The target was protein FAM136A from Thalassiosirophycidae. Its site was mostly helical, combining residues near the N-terminus with a later stretch in which a short loop links helical segments. The binder was a nanobody (VHH). The structures described here were modelled, so every contact and every effect on binding is a prediction rather than a measurement.

Target sequence: MADIQSKVNGLTSKIEGELKTLVDEVERLKLRPVGKQMHICIVDCYNKAGKSGRKEVLEQCQQQCQIPYQTAASVTQNEIAQFQNRLNSSMGQCSNDVQGMVTPEIASNERKMQKLENDLLKCIQGAINKSRDGLKPMRQRIESQMS

Starting nanobody: QVQLVESGGGLVQPGGSLRLSCAASGFTSGGIRVLAMGWFRQAPGQGLEAVAAIYINSGKTYYADSVKGRFTISRDNSKNTLYLQMNSLRAEDTAVYYCAALTLNLQAERFFKTYWGQGTLVTVSS

The predicted pose of the binder on its target:
């Protein structure tokens, strides 16, 4: 069934793929090295504690090792969530704008209603294009937290 | 099934009054949302004319210039019924009157759809 939601999903597939690629590259190239450094730091906590170190000191050392990774991962997750929320909000505004344009003349004419539906799809494509422009600045903000 | 059923048409003398009703049913399923309801009319040999409408969320109303001040659209939310109060009727108001509901459905092939009733005849004649 080719419902309106399926048509919208067809328009969003490219930007969703671009976002997935960005997320994967950030994890592989930026987060993963920070995660490796975290584990090296943790191993050093165990070497310092040996068999005689206090449990509480070992645990506090490990918690300190995790802070850079936890910070970088949190910033990454927040930026991705904000991007997704802005995209969804922009597409939702298209739907609201088009609903507000309906008049009795349009409601009684199938051709005019179909034109309004096409205007909705065009509005959504424009929202996607604007959101795509935000991908590079978003990546730069994420990477700035990892240097 | 979505259904609109009109009633209240008939013969009336000039200057008289009628109240049309439209009972709506079947709008509770499948993601259908009613955006507006209204009345249209068609006189013999004429095109379809929008008479009055009410937007569900805002309550904003529309009236054709030819009926402004004489007709009143209203809706009973609890009964899902649309009304058209027609006062000071004139011969030119003679027409078949149709109830209509404009809907939104994101899960349908079409985003917008207008559902129509069967029509009820109003005759204004001496």
């Amino acid at each position: 069934m080719a419902d309106i939601q399926s048509k919208v999903n067809g328009l969003t597939s490219k930007i969703e793929g671009e976002l997935k690629t960005l997320v994967d590259e950030v994890e592989r190239l930026k987060l993963r090295p920070v995660g490796k450094q975290m584990h090296i730091c943790i191993v050093d906590c165990y070497n310092k504690a040996g068999k005689s170190g206090r449990k509480e000191v070992l645990e506090q050392c490990q918690q300190q090792c995790q802070i850079p990774y936890q910070t970088a991962a949190s910033v990454t997750q927040n930026e991705i969530a904000q991007f997704q929320n802005r995209l969804n909000s922009s597409m939702g505004q298209c739907s609201n704008d088009v609903q507000g344009m309906v008049t009795p003349e349009i409601a009684s004419n199938e051709r005019k209603m179909q034109k309004l539906e096409n205007d909705l799809l065009k509005c959504i494509q424009g929202a996607i294009n604007k959101s795509r422009d935000g991908l590079k600045p978003m990546r730069q903000r994420i990477e700035s937290q990892m240097s | 099934q979505v259904q609109l059923v009109e009633s209240g048409g008939g013969l009336v003398q000039p200057g008289g009054s009628l109240r049309l009703s439209c009972a709506a049913s079947g709008f509770t399923s499948g993601g259908i949302r009613v955006l507006a309801m209204g009345w249209f009319r068609q006189a013999p040999g004429q095109g379809l004319e929008a008479v009055a409408a009410i937007y569900i969320n805002s309550g904003k109303t529309y009236y054709a210039d030819s009926v402004k001040g004489r007709f009143t659209i209203s809706r009973d939310n609890s009964k899902n019924t649309l009304y058209l109060q027609m006062n000071s009727l004139r011969a030119e108001d003679t027409a078949v009157y149709y109830c209509a509901a404009l809907t939104l459905n994101l899960q349908a092939e079409r985003f917008f759809k207008t559902y129509w009733g069967q029509g009820t005849l109003v005759t204004v004649s001496s």

Residues are numbered sequentially along each chain, not by an antibody scheme. In the starting model, the nanobody's CDR3 reached target Ile4 and Gln5 as well as residues between Val98 and Leu120. CDR1, CDR2 and several framework residues met the target from Gln99 to Ser108, around the loop formed by Val102 and Thr103.

## Candidate 1: Phe111→Asn

In CDR3, Phe111 rested against target Ile4, Glu117 and Leu120. The predicted effect of Phe111→Asn was unfavorable for binding.

The mutant could not be placed on the target with confidence. A small polar amide probably could not replace the ring's hydrophobic contact with the target's isoleucine and leucine.

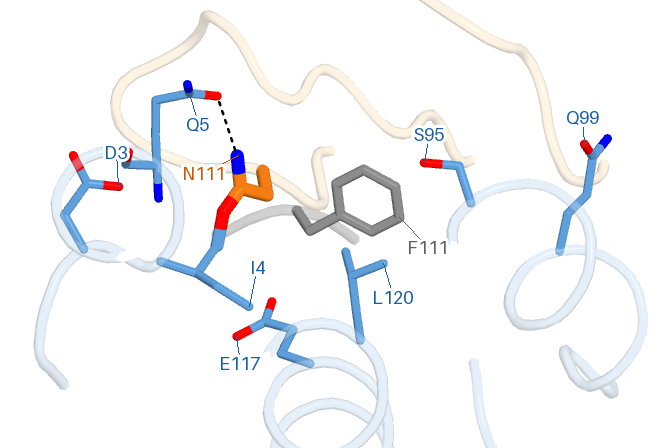
Binder Phe111→Asn, with the old side chain in gray, the new one in orange, and target residues including Ile4, Glu117 and Leu120 in blue. These views use one predicted model apiece and draw its polar contacts as dashes; the description keeps to bonds found in a majority of the models.

## Candidate 2: Thr114→Ile

Thr114, also in CDR3, made a hydrogen bond to the backbone of target Ala107. Following Thr114→Ile, predicted binding to the target was reduced.

No reliable pose emerged. Isoleucine is branched like threonine but is larger and has no hydroxyl, so loss of the hydrogen bond was a plausible cause.

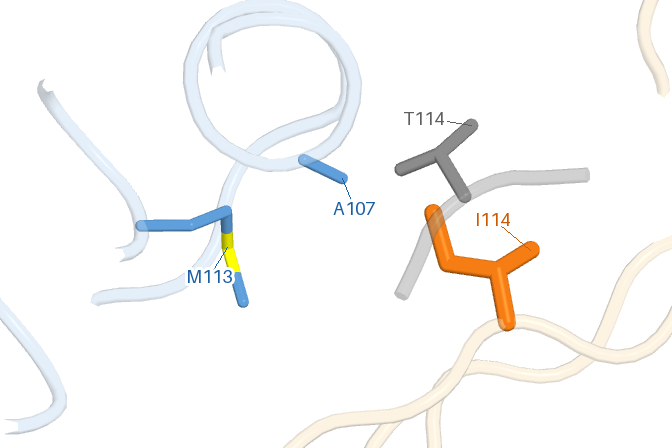
Binder Thr114→Ile beside target Ala107 and Met113.

## Candidate 3: Arg33→Tyr

Arg33 in CDR1 only grazed target Gln99. For Arg33→Tyr, modelling indicated impaired binding.

The mutant's position was uncertain, and so faint an original contact did not explain the loss. A flexible, charged side chain may suit this polar spot better than a rigid ring.

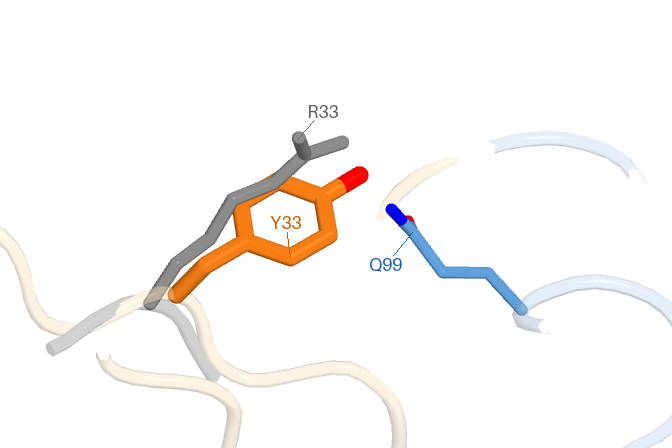
Binder Arg33→Tyr, laid onto the earlier design's pose, with target Gln99.

## Candidate 4: Asn105→Met

Asn105 in CDR3 made only marginal contact with target Ile4. In the Asn105→Met mutant, computed binding was diminished.

There was no dependable pose from which to read a cause. One possibility is that asparagine helped shape CDR3, as it often does in turns.

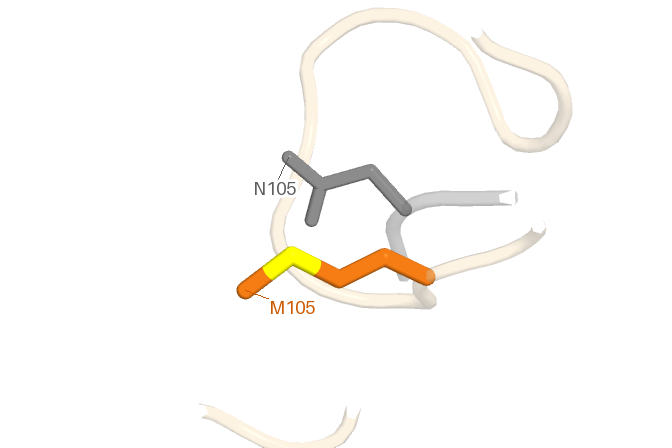
Binder Asn105→Met, with no target residue close enough to be drawn.

## Candidate 5: Phe112→Tyr

Phe112 in CDR3 sat against a hydrophobic patch of target Val98, Val102, Met113 and Leu116. The modelled effect of Phe112→Tyr was unfavorable for binding, and the starting nanobody remained the best design so far.

The complex had no convincing arrangement. Tyrosine adds only a hydroxyl, which suggested that the patch had little tolerance for extra length or polarity.

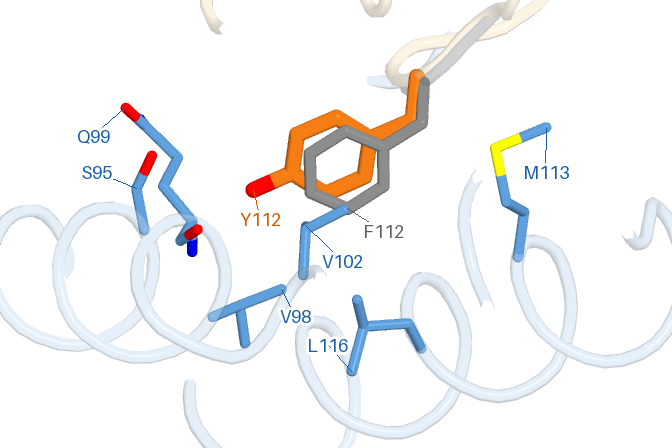
Binder Phe112→Tyr, laid onto the earlier design's pose, with target residues including Val98, Val102, Met113 and Leu116.

## Candidate 6: Phe112→Leu

This mutation replaced the same ring, on the same hydrophobic patch, with an aliphatic side chain. Following Phe112→Leu, predicted binding was enhanced, and the candidate became the best design so far.

Leu112 kept contact with target Val98, Met113 and Leu116, gave up Val102, and gained packing and a backbone hydrogen bond with Glu117. Elsewhere, binder Arg33 formed a hydrogen bond to target Gln99 and binder Phe111 reached target Gln5, while binder Leu102 left target Ala107. A smaller but still nonpolar residue probably let the nanobody settle more comfortably.

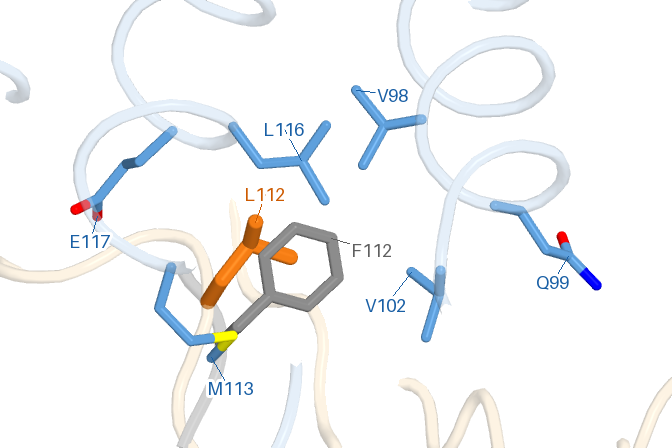
Binder Phe112→Leu among target residues including Val98, Met113, Leu116 and Glu117.

## Candidate 7: Thr114→Val

With Leu112 carried forward, binder Thr114 still bonded to the backbone of target Ala107. For Thr114→Val, the model indicated severely impaired binding.

No trustworthy placement was found. Valine nearly matches threonine in shape, with a methyl in place of the hydroxyl, so the result pointed to the missing hydrogen bond more than to size.

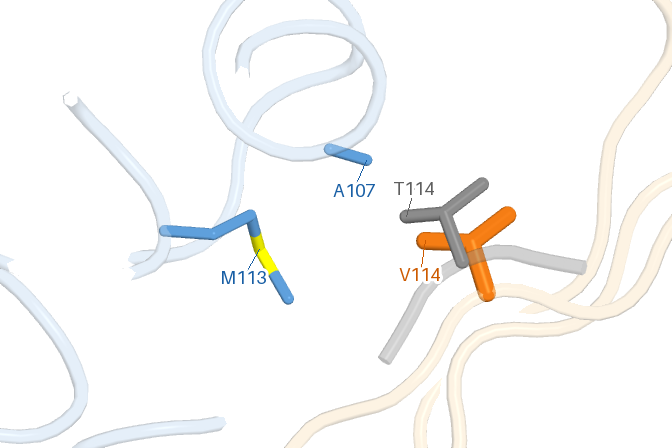
Binder Thr114→Val beside target Ala107 and Met113.

## Candidate 8: Thr114→Asn

Here a polar amide replaced the binder threonine that bonded to target Ala107. In the Thr114→Asn mutant, predicted binding was greatly diminished.

Again the pose was unresolved. Polarity alone seemed insufficient: asparagine can form hydrogen bonds, but its donor sits farther from the backbone than threonine's hydroxyl and probably could not reproduce the geometry.

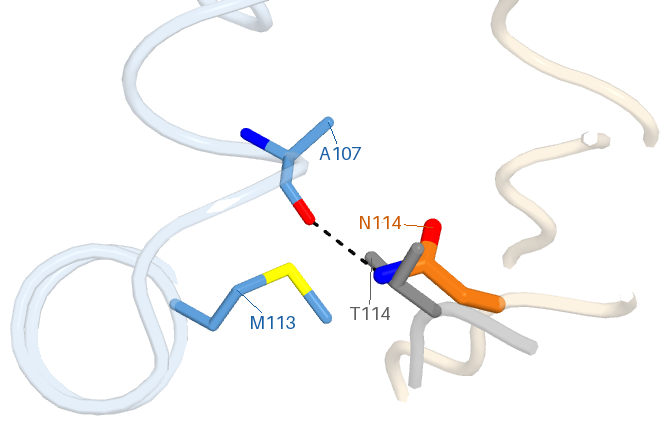
Binder Thr114→Asn beside target Ala107 and Met113.

## Candidate 9: Tyr55→Gly

Tyr55 in CDR2 lay against target Val102 and made a hydrogen bond to its backbone. The computed effect of Tyr55→Gly was unfavorable for binding.

The mutant had no well-defined position on the target. Removing the side chain would forfeit both interactions, and glycine may also have made CDR2 too flexible.

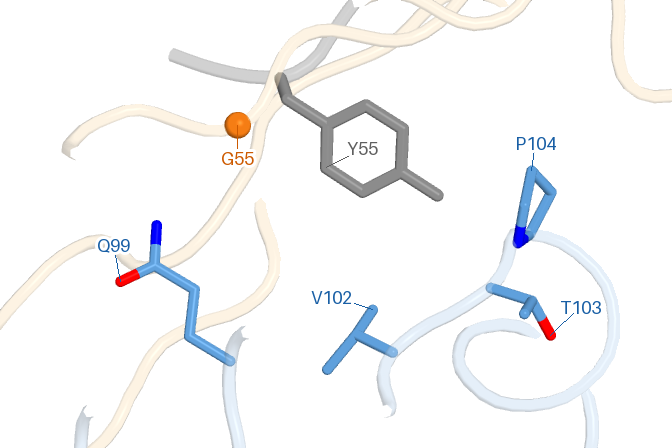
Binder Tyr55→Gly with target Gln99, Val102, Thr103 and Pro104.

## Candidate 10: Tyr55→Asn

The same binder tyrosine, in contact with target Val102, was exchanged for a short polar residue. Following Tyr55→Asn, modelled binding was enhanced, and Asn55 joined Leu112 in the best design so far.

Asn55 bonded to the backbone of target Gln99 instead. Binder Leu35 gained a backbone hydrogen bond to that glutamine, and binder Leu102 regained target Ala107. A compact side chain may have allowed a closer fit without the looseness of glycine.

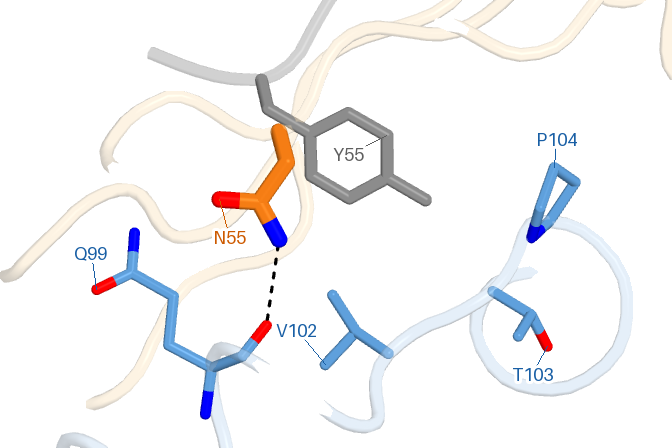
Binder Tyr55→Asn with target Gln99, Val102, Thr103 and Pro104.

## Candidate 11: Ala36→Leu

Ala36 in CDR1 scarcely reached target Val102. For Ala36→Leu, modelling indicated improved binding, and the mutation was carried forward with Asn55 and Leu112.

Leu36 nestled against target Val102, Thr103 and Pro104. Binder Ala53 replaced Ala50 against that proline, and binder Thr114 added packing with target Ala107. The longer hydrophobic side chain probably filled space that alanine had left empty beside the target's loop.

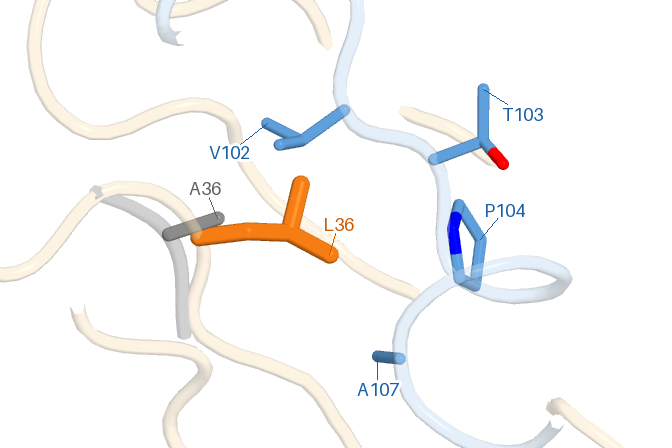
Binder Ala36→Leu with target Val102, Thr103, Pro104 and Ala107.

## Candidate 12: Ser58→Thr

Ser58 in CDR2 had no consistent contact with the target. In the Ser58→Thr mutant, predicted binding was roughly preserved, and serine was kept.

Threonine likewise found no lasting partner, which probably explained the tolerance. Elsewhere, binder Glu109 came near the similarly charged target Asp3, without an evident net cost.

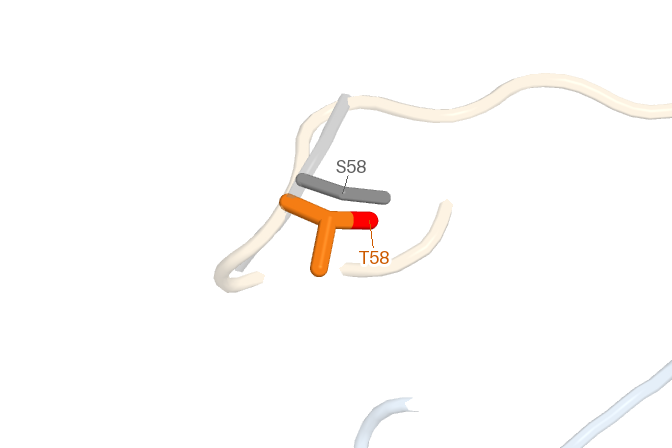
Binder Ser58→Thr, with no target residue near enough to be drawn.

## Candidate 13: Val34→Ile

Val34 in CDR1 lightly brushed target Gln99. The predicted effect of Val34→Ile was about neutral for binding, so valine stayed.

Isoleucine made the same glancing contact. Its additional carbon apparently found nothing useful to cover.

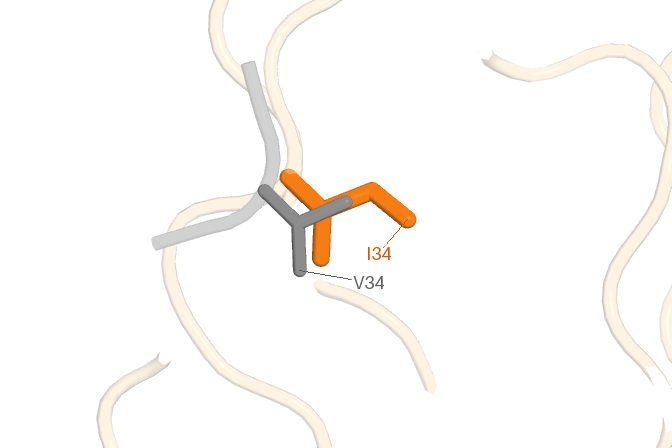
Binder Val34→Ile, with no target residue within drawing range.

## Candidate 14: Gln107→Asn

Gln107 in CDR3 used its backbone to form a hydrogen bond with target Gln5. Following Gln107→Asn, computed binding was essentially unaltered, and glutamine was retained.

Asn107 only skimmed target Gln5. The hydrogen bond had disappeared at little cost, suggesting that it contributed little to the interface.

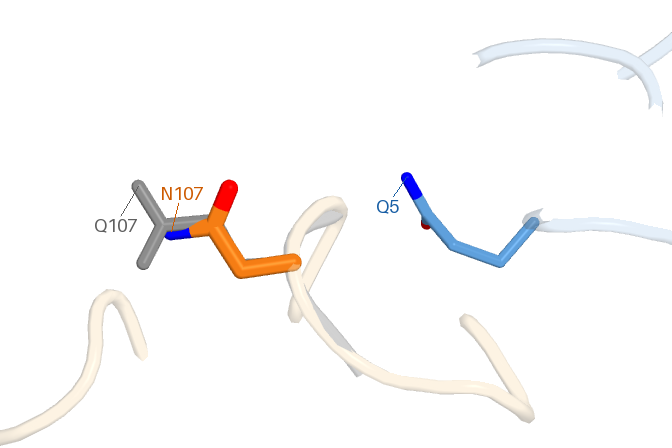
Binder Gln107→Asn beside target Gln5.

## Candidate 15: Leu112→Asp

In the best design so far, binder Leu112 lay against target Met113, Leu116 and Glu117, with a backbone hydrogen bond to the glutamate. For Leu112→Asp, the model indicated strongly impaired binding.

Asp112 kept only target Met113. Binder Leu36 lost target Thr103, and binder Phe40 lost target Pro104 and Ser108. New contacts from CDR2 to target Gly100, Val102 and Thr103 did not compensate. A negative charge was probably costly both on the hydrophobic patch and near target Glu117, in keeping with the preference for leucine over the hydroxyl-bearing tyrosine.

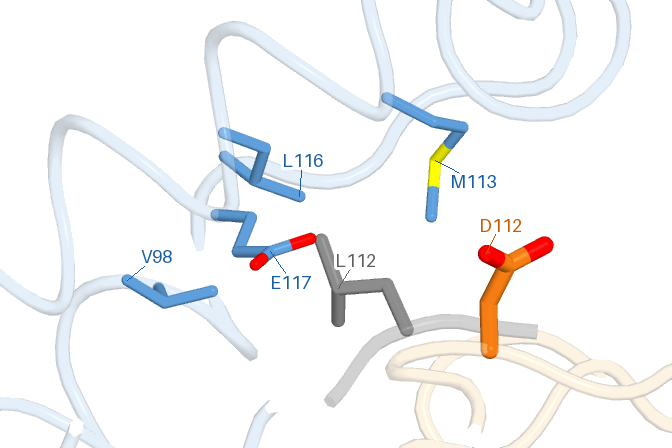
Binder Leu112→Asp with target Val98, Met113, Leu116 and Glu117.

## Candidate 16: Asn55→Thr

Binder Asn55 made hydrogen bonds to the backbone and side chain of target Gln99. In the Asn55→Thr mutant, predicted binding was approximately preserved, and asparagine was kept.

Thr55 lost those bonds and only grazed target Val102. Asparagine's advantage over tyrosine may therefore have come more from its modest size than from its particular hydrogen bonds, with glycine taking the reduction too far.

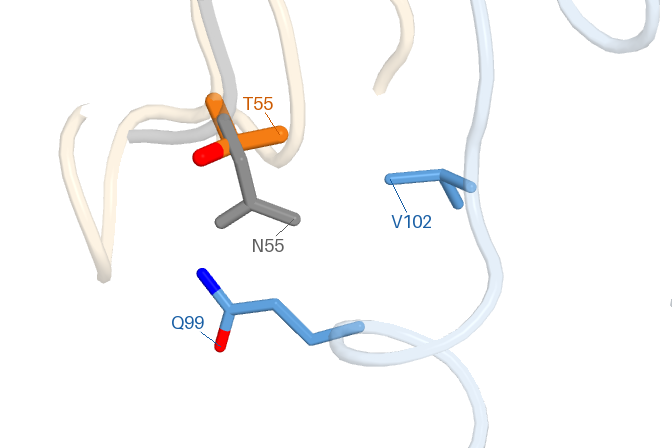
Binder Asn55→Thr with target Gln99 and Val102.

## The resulting design

The best design overall was candidate 11, carrying Ala36→Leu, Tyr55→Asn and Phe112→Leu. Its predicted binding was far better than that of the starting nanobody, although confidence in the modelled interface was only moderate.

Final nanobody: QVQLVESGGGLVQPGGSLRLSCAASGFTSGGIRVLLMGWFRQAPGQGLEAVAAININSGKTYYADSVKGRFTISRDNSKNTLYLQMNSLRAEDTAVYYCAALTLNLQAERFLKTYWGQGTLVTVSS

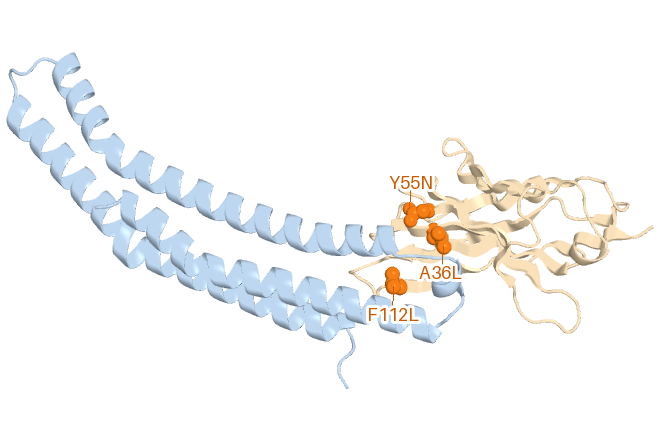
The whole final complex, with the target in pale blue, the binder in pale orange, and the side chains that differ from the start as orange spheres.

## What the predictions favored

In CDR3, the predictions favored nonpolar side chains on the target's helices: binder Phe111 against target Ile4 and Leu120, and Leu112 against target Met113 and Leu116. Binder position 114 did best with threonine, probably because its hydroxyl met the backbone of target Ala107. Around the target's loop, the preferred binder residues were a space-filling leucine at 36 and a small polar asparagine or threonine at 55. Salt bridges from binder Arg110 to target Glu110 and Glu117, and framework packing against target Pro104 and Ser108, also featured in the final model but were not tested by mutation.

Conservative mutations at binder positions 34, 58 and 107 made little predicted difference. The choices to avoid were polarity in place of the hydrophobic residues at 111 and 112, especially a negative charge at 112, along with loss of the hydroxyl at 114, glycine at 55, tyrosine at 33 and methionine at 105.